Interviewer: The target is a sigma-70-like protein from Dyadobacter.

Target sequence: MTFPNQQILDRVTEGDEVAFTQLRSYFHVAAFKFCAVLLKDETEAENVINSVFNKIWNERLDLQTEGNFQSYLFSSLKDQIFGEMRKYSDPAARKQYLDRIQSFRAS

Starting nanobody, numbered sequentially rather than by an antibody scheme: DVQLVESGGGLVQPGGSLRLSCAASGFLSGILFMGWFRQAPGKEREFIGAIFLGDGDTFYAVSVKGRFTISRDNSKNTLYLQMNSLRPEDTAVYYCAALYLSSSDGNLQIYWGQGTLVTVSS

Modelled complex:
Amino acid sequence: MTFPNQQILDRVTEGDEVAFTQLRSYFHVAAFKFCAVLLKDETEAENVINSVFNKIWNERLDLQTEGNFQSYLFSSLKDQIFGEMRKYSDPAARKQYLDRIQSFRAS
Amino acid sequence: DVQLVESGGGLVQPGGSLRLSCAASGFLSGILFMGWFRQAPGKEREFIGAIFLGDGDTFYAVSVKGRFTISRDNSKNTLYLQMNSLRPEDTAVYYCAALYLSSSDGNLQIYWGQGTLVTVSS
């Protein structure tokens, strides 16, 4: 009844790209809202979402041991976002971050 | 279904301190995140800091790190913002926000309080 159900998560764990696309599409609007409230730059918000979903796919075997996928997803977004914000508080880390961001955005 | 009420705003001198409160009520179990935002006249709303309720992590905008502290009283469902070393540029309406994930339809909803005015002036 509640999406995602265990059958969708099992399909993703088994490498089913259609199931993964359904999972990503279901959460994309909510994930973007969450990231955009915290990150004023919409490009950064999309980059965070892409990075987190790539991580979820690459580590899809771990979905069997995660409790609630929604909590896992939003905790992962939070960890990525707050990691970026912490870099701004240290001048050396901020410069290194900005250098990487400019290179990423140029591609 | 979530209600947020801020209090504690007022006039304070530069270098002073002020503590804001945000009382939360209603159905609170779906809240992922509670935080503080501010909006100065003619400016966009600015993120200040937040607590993620799943693990209790707190995070702050660079502009306030080291001066502002977020804490929570679970027994009262109240979020606090302790503001120290206040500057005139901290003058703004401060808003409490809660990000709520509905279990019934999976939608993310943002609840805002009405805001409380903080004026930093000599």

Designer: None of these binders has been made or tested; their structures and binding effects are all predictions.

Interviewer: The first candidate changes the binder's leucine 101 to phenylalanine and isoleucine 110 to leucine, both in CDR3. Leu101 rests against target Gln70 and Phe74, while Ile110 grazes target Val37. What happens?

Designer: The pair is predicted to be harmless but no help, so the starting design remains the reference. The pose shifts, and Phe101 adds target Phe27 and Ala30 to its partners, while Leu110 makes no lasting contact. A gain at one position may offset a loss at the other.

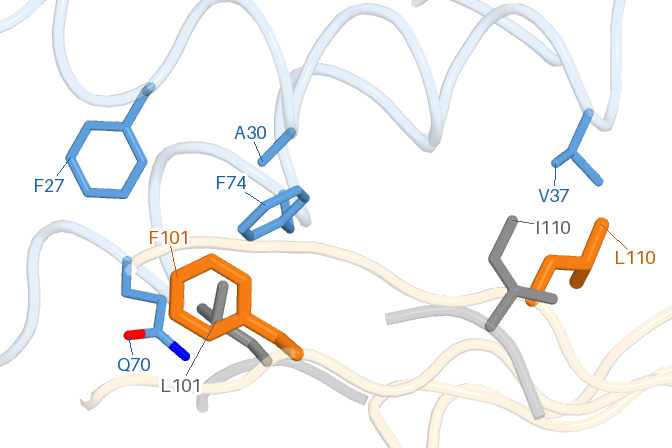
Leucine 101 to phenylalanine and isoleucine 110 to leucine, with old side chains gray, new ones orange, and target Phe27, Val37 and Phe74 blue. These views use one predicted model apiece and draw its polar contacts as dashes; the description keeps to bonds found in a majority of the models.

Interviewer: What about leucine 101 to phenylalanine with two CDR2 edits, phenylalanine 52 to leucine and glycine 54 to histidine? Phe52 lies on target Phe74 and Ser75, and Gly54 has no regular partner.

Designer: The modelled interface improves greatly, and this becomes the reference. In a shifted pose, Leu52 meets target Ser75 and Lys78, His54 reaches target Ser71, and Phe101 spans target Phe27, Ala30, Gln70 and Phe74. Binder Asp57 gains a salt bridge to target Arg86. Fuller coverage of the helices probably helps, though no single edit can take the credit.

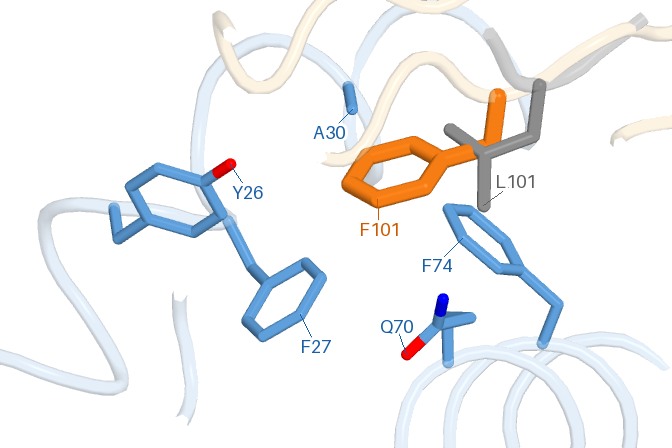
Leucine 101 to phenylalanine, among target Tyr26, Phe27, Ala30, Gln70 and Phe74.

Interviewer: Next come histidine 54 to asparagine, serine 103 to asparagine and glycine 106 to valine. His54 touches target Ser71, and the two CDR3 residues make backbone hydrogen bonds to target Tyr26.

Designer: This candidate underperforms in silico. Asn54 and Asn103 keep the old contacts, Asn103 adds a hydrogen bond to target Gln70, and Val106 trades its backbone bond for packing against target Tyr26 and Phe27. These contacts don't explain the decline.

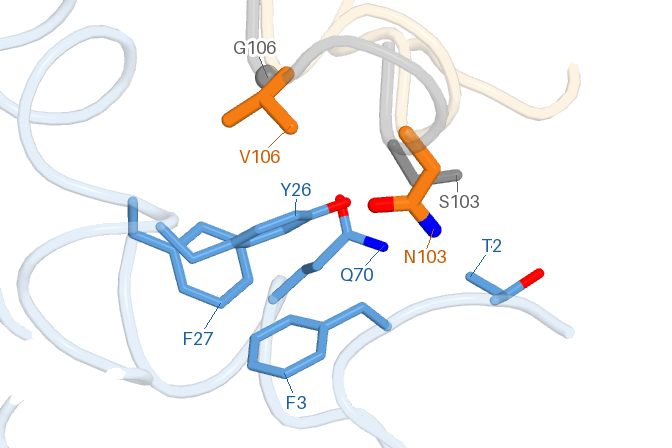
Serine 103 to asparagine and glycine 106 to valine near target Tyr26, Phe27 and Gln70, with the old binder overlaid on the new pose.

Interviewer: And serine 102 to phenylalanine with leucine 108 to tryptophan? In CDR3, Ser102 brushes target Tyr26, while Leu108 sits among target Ala30, Lys33, Phe34 and Phe74.

Designer: They are predicted to impair binding severely. No reliable pose emerges, so there are no new contacts to read. Tryptophan may be too bulky for the space leucine fills, though the added phenylalanine could also interfere.

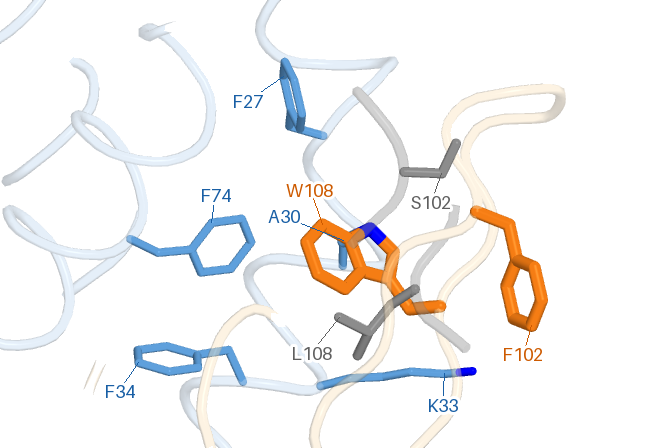
Leucine 108 to tryptophan and serine 102 to phenylalanine, with target Ala30, Lys33, Phe34 and Phe74.

Interviewer: Suppose we change phenylalanine 101 to tyrosine, glycine 106 to alanine and leucine 108 to valine. That involves the ring between target Phe27 and Phe74, a backbone bond to target Tyr26, and the leucine on target Phe34.

Designer: The modelled interface deteriorates. Tyr101 retains only target Ala30, and Ala106 has no stable contact. Val108 gains target Val29 and a backbone bond to target Lys33 but loses target Phe34 and Phe74. Reduced packing against the target's aromatic rings is the likely cost.

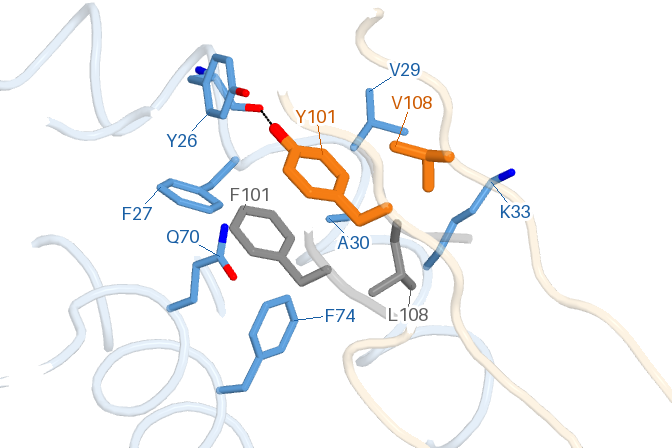
Phenylalanine 101 to tyrosine and leucine 108 to valine, with target Phe27, Val29, Ala30, Lys33 and Phe74.

Interviewer: How about serine 29 to glycine, serine 102 to aspartate and serine 103 to proline? Ser29 in CDR1 has no consistent contact; Ser102 skims target Tyr26, and Ser103 makes a backbone bond to it.

Designer: The combination is predicted to be very harmful, leaving the binder without a dependable placement. Proline restricts the backbone and lacks an amide hydrogen, so it may distort CDR3, but its effect isn't isolated.

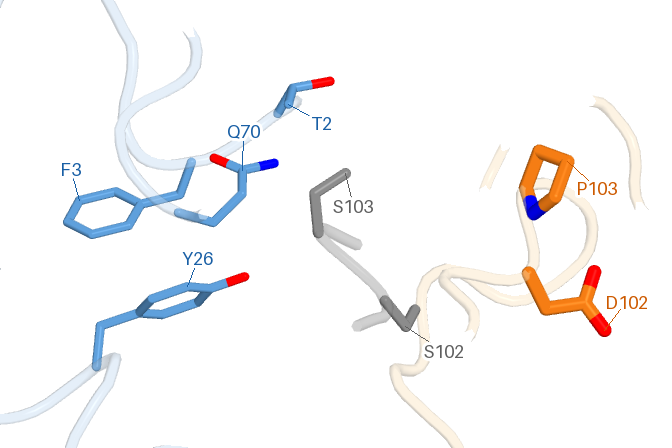
Serine 103 to proline and serine 102 to aspartate, overlaid on the earlier pose near target Tyr26 and Gln70.

Interviewer: Another candidate has leucine 52 to phenylalanine, aspartate 105 to isoleucine and isoleucine 110 to leucine. Leu52 contacts target Ser75 and Lys78, Asp105 in CDR3 just reaches target Tyr26, and Ile110 now rests on target Val37.

Designer: It underperforms badly in silico, and its bound arrangement is uncertain. Replacing a probably exposed charge with a greasy side chain may unsettle the loop, though there are no contacts to confirm that.

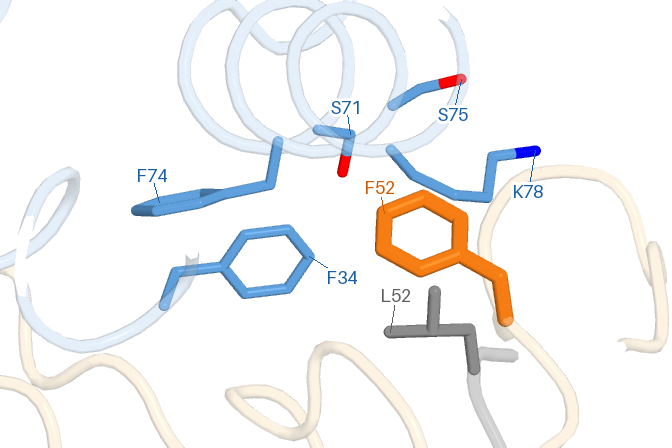
Leucine 52 to phenylalanine, beside target Phe34, Phe74, Ser75 and Lys78.

Interviewer: What if leucine 52 to phenylalanine and isoleucine 110 to leucine come with leucine 108 to valine instead? Leu108 touches target Ala30, Lys33, Phe34 and Phe74.

Designer: That is predicted to impair binding. Phe52 lies against target Phe34, Lys78 and Phe82, and Leu110 keeps target Val37, but Val108 holds only target Ala30 and Lys33. Valine again seems too short to reach the aromatic rings, although the other edits may contribute.

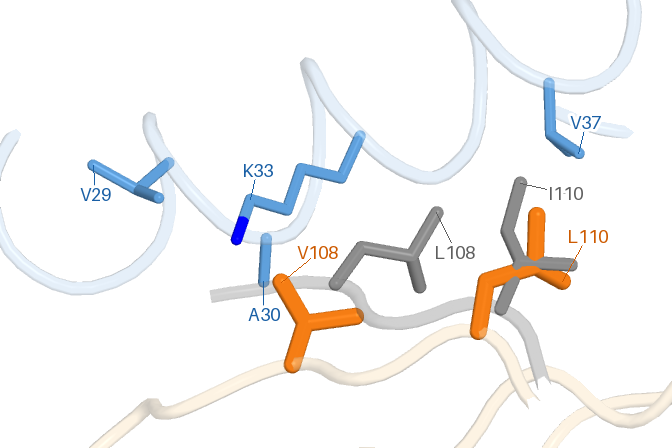
Leucine 108 to valine and isoleucine 110 to leucine near target Ala30, Lys33 and Val37, with the old binder overlaid on the new pose.

Interviewer: Then phenylalanine 101 to isoleucine and isoleucine 110 to glutamine? Phe101 covers the target's Phe27 and Phe74 patch, and Ile110 covers its Val37.

Designer: The modelled interface deteriorates sharply, with no convincing pose. One edit removes a broad ring and the other puts a polar amide at a hydrophobic contact, so both plausibly loosen CDR3's packing.

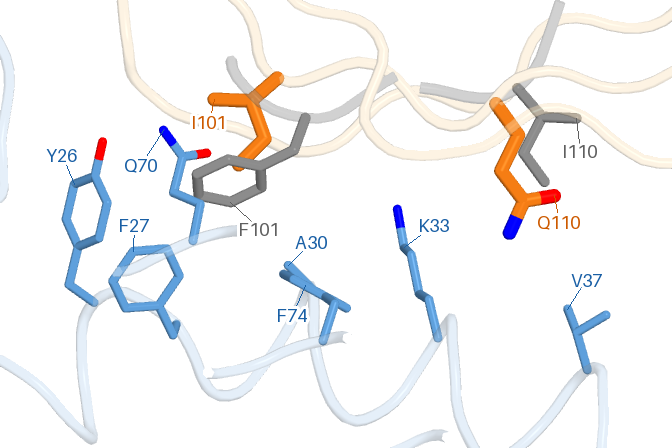
Phenylalanine 101 to isoleucine and isoleucine 110 to glutamine, with target Phe27, Val37 and Phe74.

Interviewer: Consider leucine 32 to glutamate in CDR1 and phenylalanine 59 to tyrosine in CDR2. Leu32 leans on target Phe74, and Phe59 on target Lys78 and Phe82.

Designer: The pair is predicted to be harmful. The old contacts survive, and hydrogen bonds form from Glu32 to target Gln70 and from Tyr59 to target Lys78. Those bonds may not repay the cost of stripping water from polar groups beside hydrophobic rings.

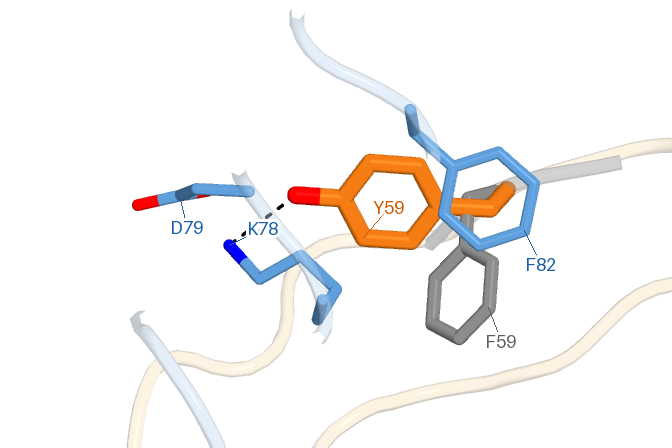
Phenylalanine 59 to tyrosine near target Lys78, Asp79 and Phe82, with the old binder overlaid on the new pose.

Interviewer: What of phenylalanine 33 to arginine and serine 104 to threonine? Phe33 in CDR1 meets target Phe34, while Ser104 in CDR3 lightly touches target Tyr26.

Designer: These edits are predicted to impair binding greatly, and no trustworthy complex results. Placing a charge against a hydrophobic ring looks the likelier cause, though the threonine can't be cleared.

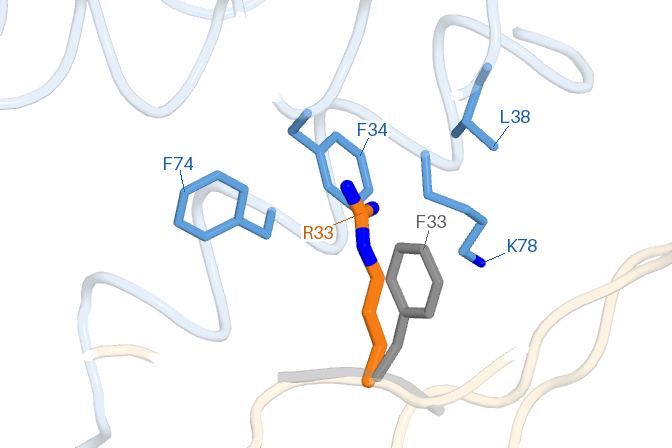
Phenylalanine 33 to arginine, overlaid on the earlier pose beside target Phe34, Leu38, Phe74 and Lys78.

Interviewer: And serine 103 to leucine with glycine 106 to tyrosine? Both old residues form backbone hydrogen bonds to target Tyr26.

Designer: This candidate underperforms by a wide margin in silico and finds no well-defined pose. That stretch of CDR3 may lack room for two large side chains.

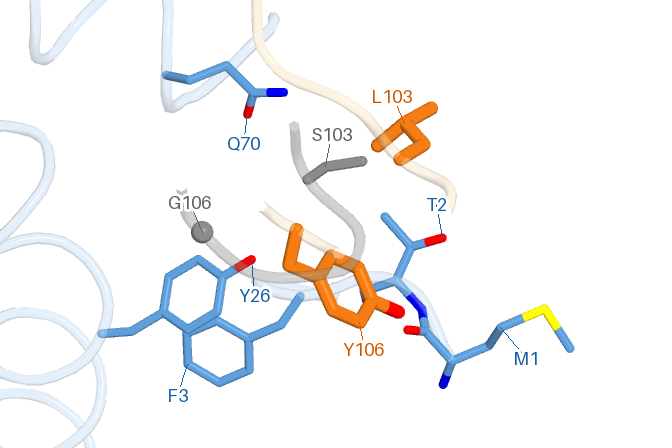
Glycine 106 to tyrosine and serine 103 to leucine, overlaid on the earlier pose near target Thr2, Phe3 and Tyr26.

Interviewer: Now take glycine 106 to alanine and asparagine 107 to aspartate. Gly106 has its backbone bond to target Tyr26, and neighbouring Asn107 has no settled partner.

Designer: The pair is predicted to improve binding and is carried forward as the reference. Ala106 nestles against target Tyr26, and Asp107 forms a salt bridge with target Lys33, although binder Asp57 loses its bridge to target Arg86. The new charge pair is a plausible reason, but the alanine may help too.

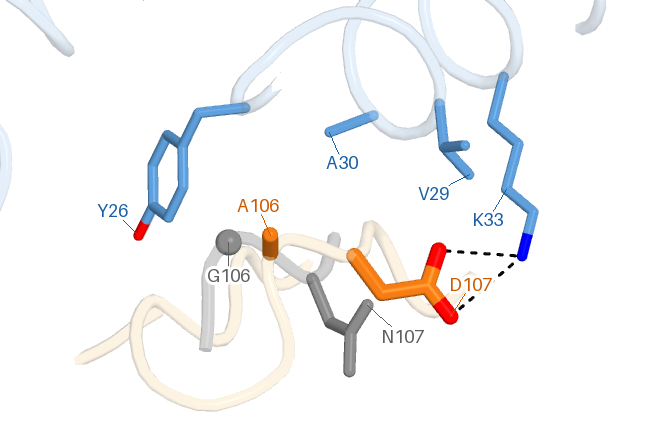
Glycine 106 to alanine and asparagine 107 to aspartate, with target Tyr26, Val29, Ala30 and Lys33.

Interviewer: How do histidine 54 to proline, aspartate 107 to serine and leucine 108 to valine fare? His54 touches target Ser71, Asp107 pairs with target Lys33, and Leu108 covers target Ala30, Lys33 and Phe34.

Designer: The modelled interface deteriorates. The pose moves, Pro54 only grazes target Ser71, Ser107 loses the salt bridge, and Val108 exchanges target Phe34 for Val29. Binder Phe101 also leaves target Phe74. Any of these losses could matter.

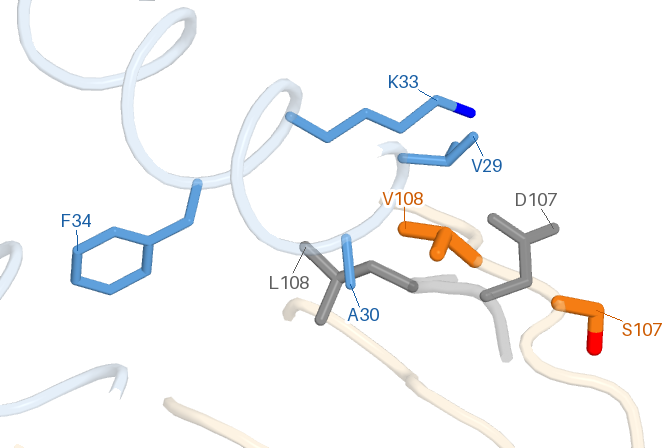
Leucine 108 to valine and aspartate 107 to serine, with target Val29, Ala30, Lys33 and Phe34.

Interviewer: Next are histidine 54 to serine, phenylalanine 59 to glutamate and phenylalanine 101 to leucine. On the target, the old residues touch Ser71, the Lys78 and Phe82 pair, and the patch between Tyr26 and Phe74, respectively.

Designer: Together they are predicted to be very harmful. Ser54 keeps its contact, but Leu101 gives up target Tyr26, Phe27 and Ala30. Glu59 keeps its neighbours and bridges to target Arg86, yet sits near the target's negative Asp79. Repulsion and lost packing probably outweigh the bridge.

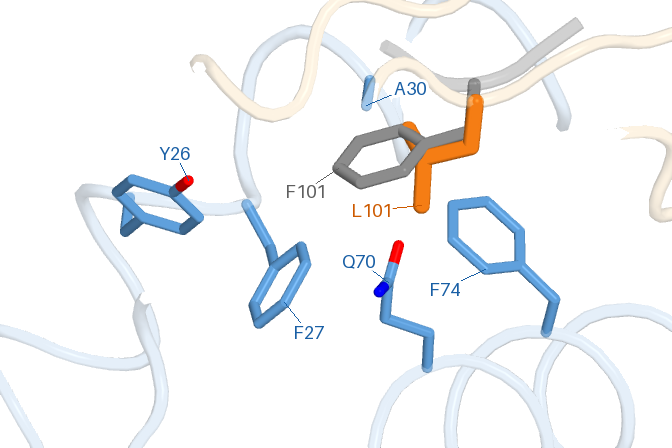
Phenylalanine 101 to leucine, among target Tyr26, Phe27, Ala30, Gln70 and Phe74.

Interviewer: What about phenylalanine 59 to isoleucine and alanine 106 to leucine? Phe59 lies along target Lys78 and Phe82, and Ala106 against target Tyr26.

Designer: The candidate underperforms heavily in silico, with no credible docking arrangement. Isoleucine may be a poor substitute for a flat ring, and leucine may crowd the loop.

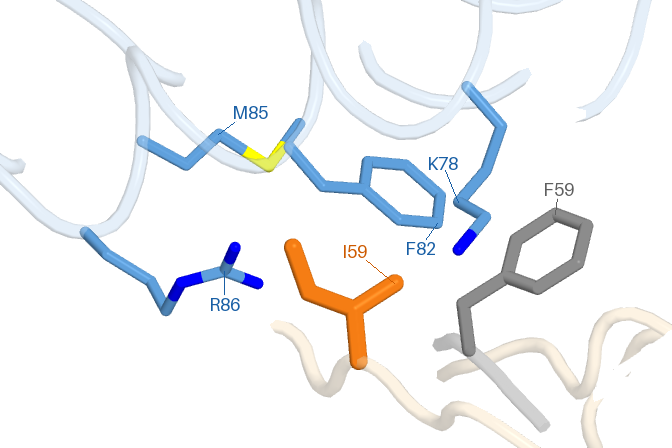
Phenylalanine 59 to isoleucine, near target Lys78, Phe82, Met85 and Arg86.

Interviewer: And phenylalanine 33 to leucine with threonine 58 to isoleucine? Phe33 now touches target Phe34 and Leu38, while Thr58 in CDR2 has no persistent contact.

Designer: They are predicted to be helpful, and both enter the reference. Leu33 keeps only target Phe34, and Ile58 gains no steady partner, so the contacts don't explain the improvement. An easier fit or better loop support is possible.

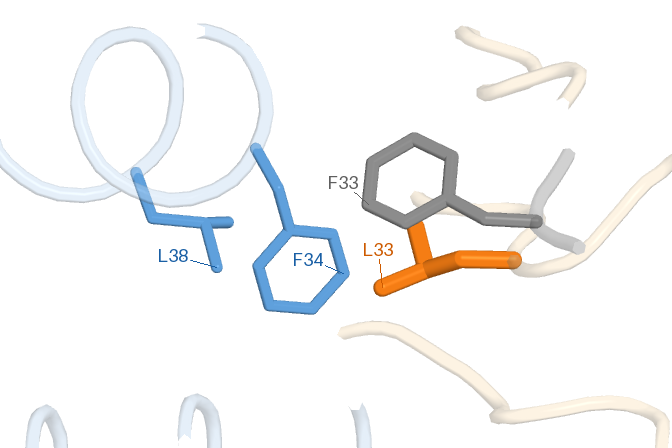
Phenylalanine 33 to leucine, beside target Phe34 and Leu38.

Interviewer: In CDR3, what follows from leucine 99 to isoleucine, aspartate 107 to threonine and leucine 108 to tyrosine? Leu99 contacts target Phe34 and Val37, Asp107 bridges to target Lys33, and Leu108 sits on target Ala30, Lys33 and Phe34.

Designer: The modelled interface deteriorates drastically, and the binder can't be placed reliably. Threonine removes the bridging charge, and reshaping both leucines may spoil the fit around target Phe34.

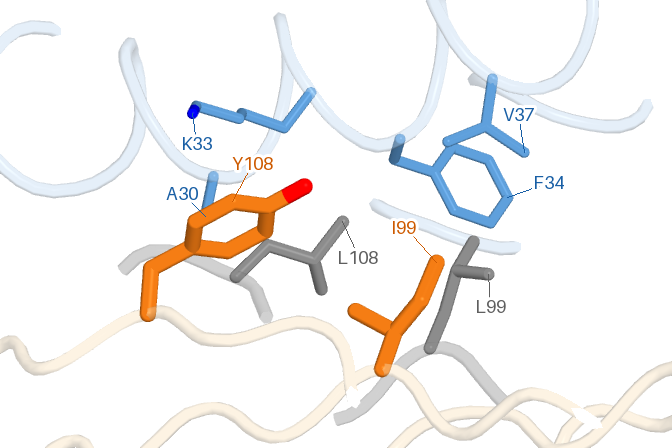
Leucine 108 to tyrosine and leucine 99 to isoleucine, with target Ala30, Lys33, Phe34 and Val37.

Interviewer: How about aspartate 55 to glutamine and phenylalanine 59 to tyrosine, in CDR2? Asp55 brushes target Ser75, and Phe59 rests on target Lys78 and Phe82.

Designer: They are predicted to impair binding substantially. Gln55 stays peripheral and Tyr59 adds a hydrogen bond to target Lys78, but the pose shifts. Binder Leu52 loses target Ser75, and binder His54 loses target Ser71 and a hydrogen bond to Ser75. Accommodating the hydroxyl, or losing the charge, may pull CDR2 out of place.

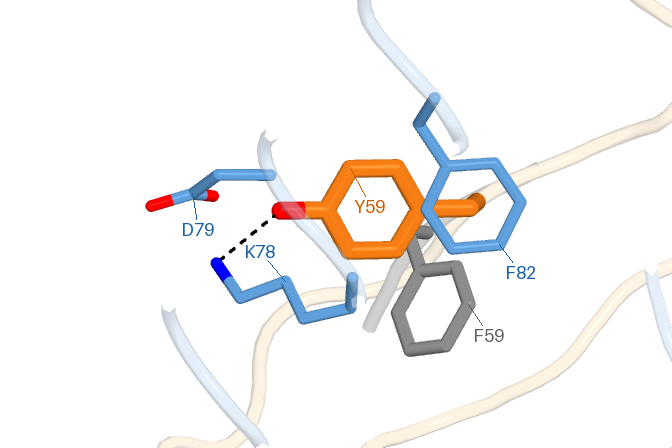
Phenylalanine 59 to tyrosine, beside target Lys78, Asp79 and Phe82.

Interviewer: Which design comes out best overall?

Designer: The reference carrying Leu33, Leu52, His54, Ile58, Phe101, Ala106 and Asp107. It far outperforms the starting design in silico, and its interface is predicted with confidence.

Its sequence is: DVQLVESGGGLVQPGGSLRLSCAASGFLSGILLMGWFRQAPGKEREFIGAILLHDGDIFYAVSVKGRFTISRDNSKNTLYLQMNSLRPEDTAVYYCAALYFSSSDADLQIYWGQGTLVTVSS

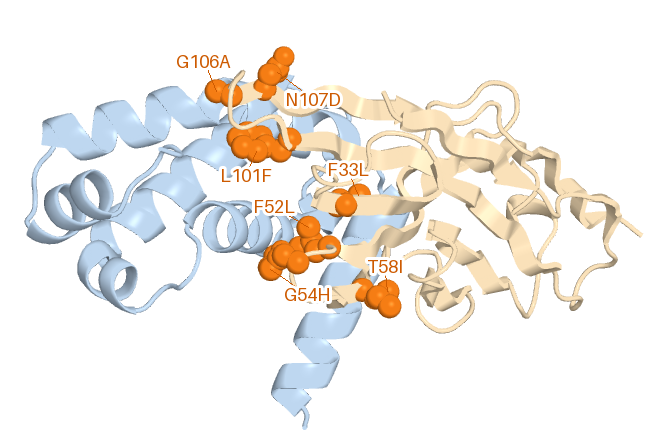
The whole final complex, with the target pale blue, the binder pale orange and side chains that differ from the start as orange spheres.

Interviewer: So what does this target want from a binder?

Designer: The predictions favor close hydrophobic coverage of its helices. That means phenylalanine at binder position 101, across target Tyr26, Phe27, Ala30, Gln70 and Phe74, and another at 59, against target Lys78 and Phe82. Binder leucines at 33, 99 and 108 surround target Phe34, and Leu32 covers target Phe74. Binder Ile110 and framework Phe37 and Trp112 meet target Val37, while framework Phe47 meets target Leu38 and Phe82.

Around that core, they favor binder Asp57 and Asp107 opposite target Lys78 and Lys33, binder Leu52 and His54 by target Ser75, and small residues at 103 and 106 beside target Tyr26.

They disfavor charges at binder positions 32, 33 and 59, tyrosine or aliphatic replacements at 59 and 101, valine or large rings at 108, and bulk at 103 and 106. Because the edits come in groups, each preference is an inference, but extra hydrogen bonds repeatedly fail to deliver better predicted binding.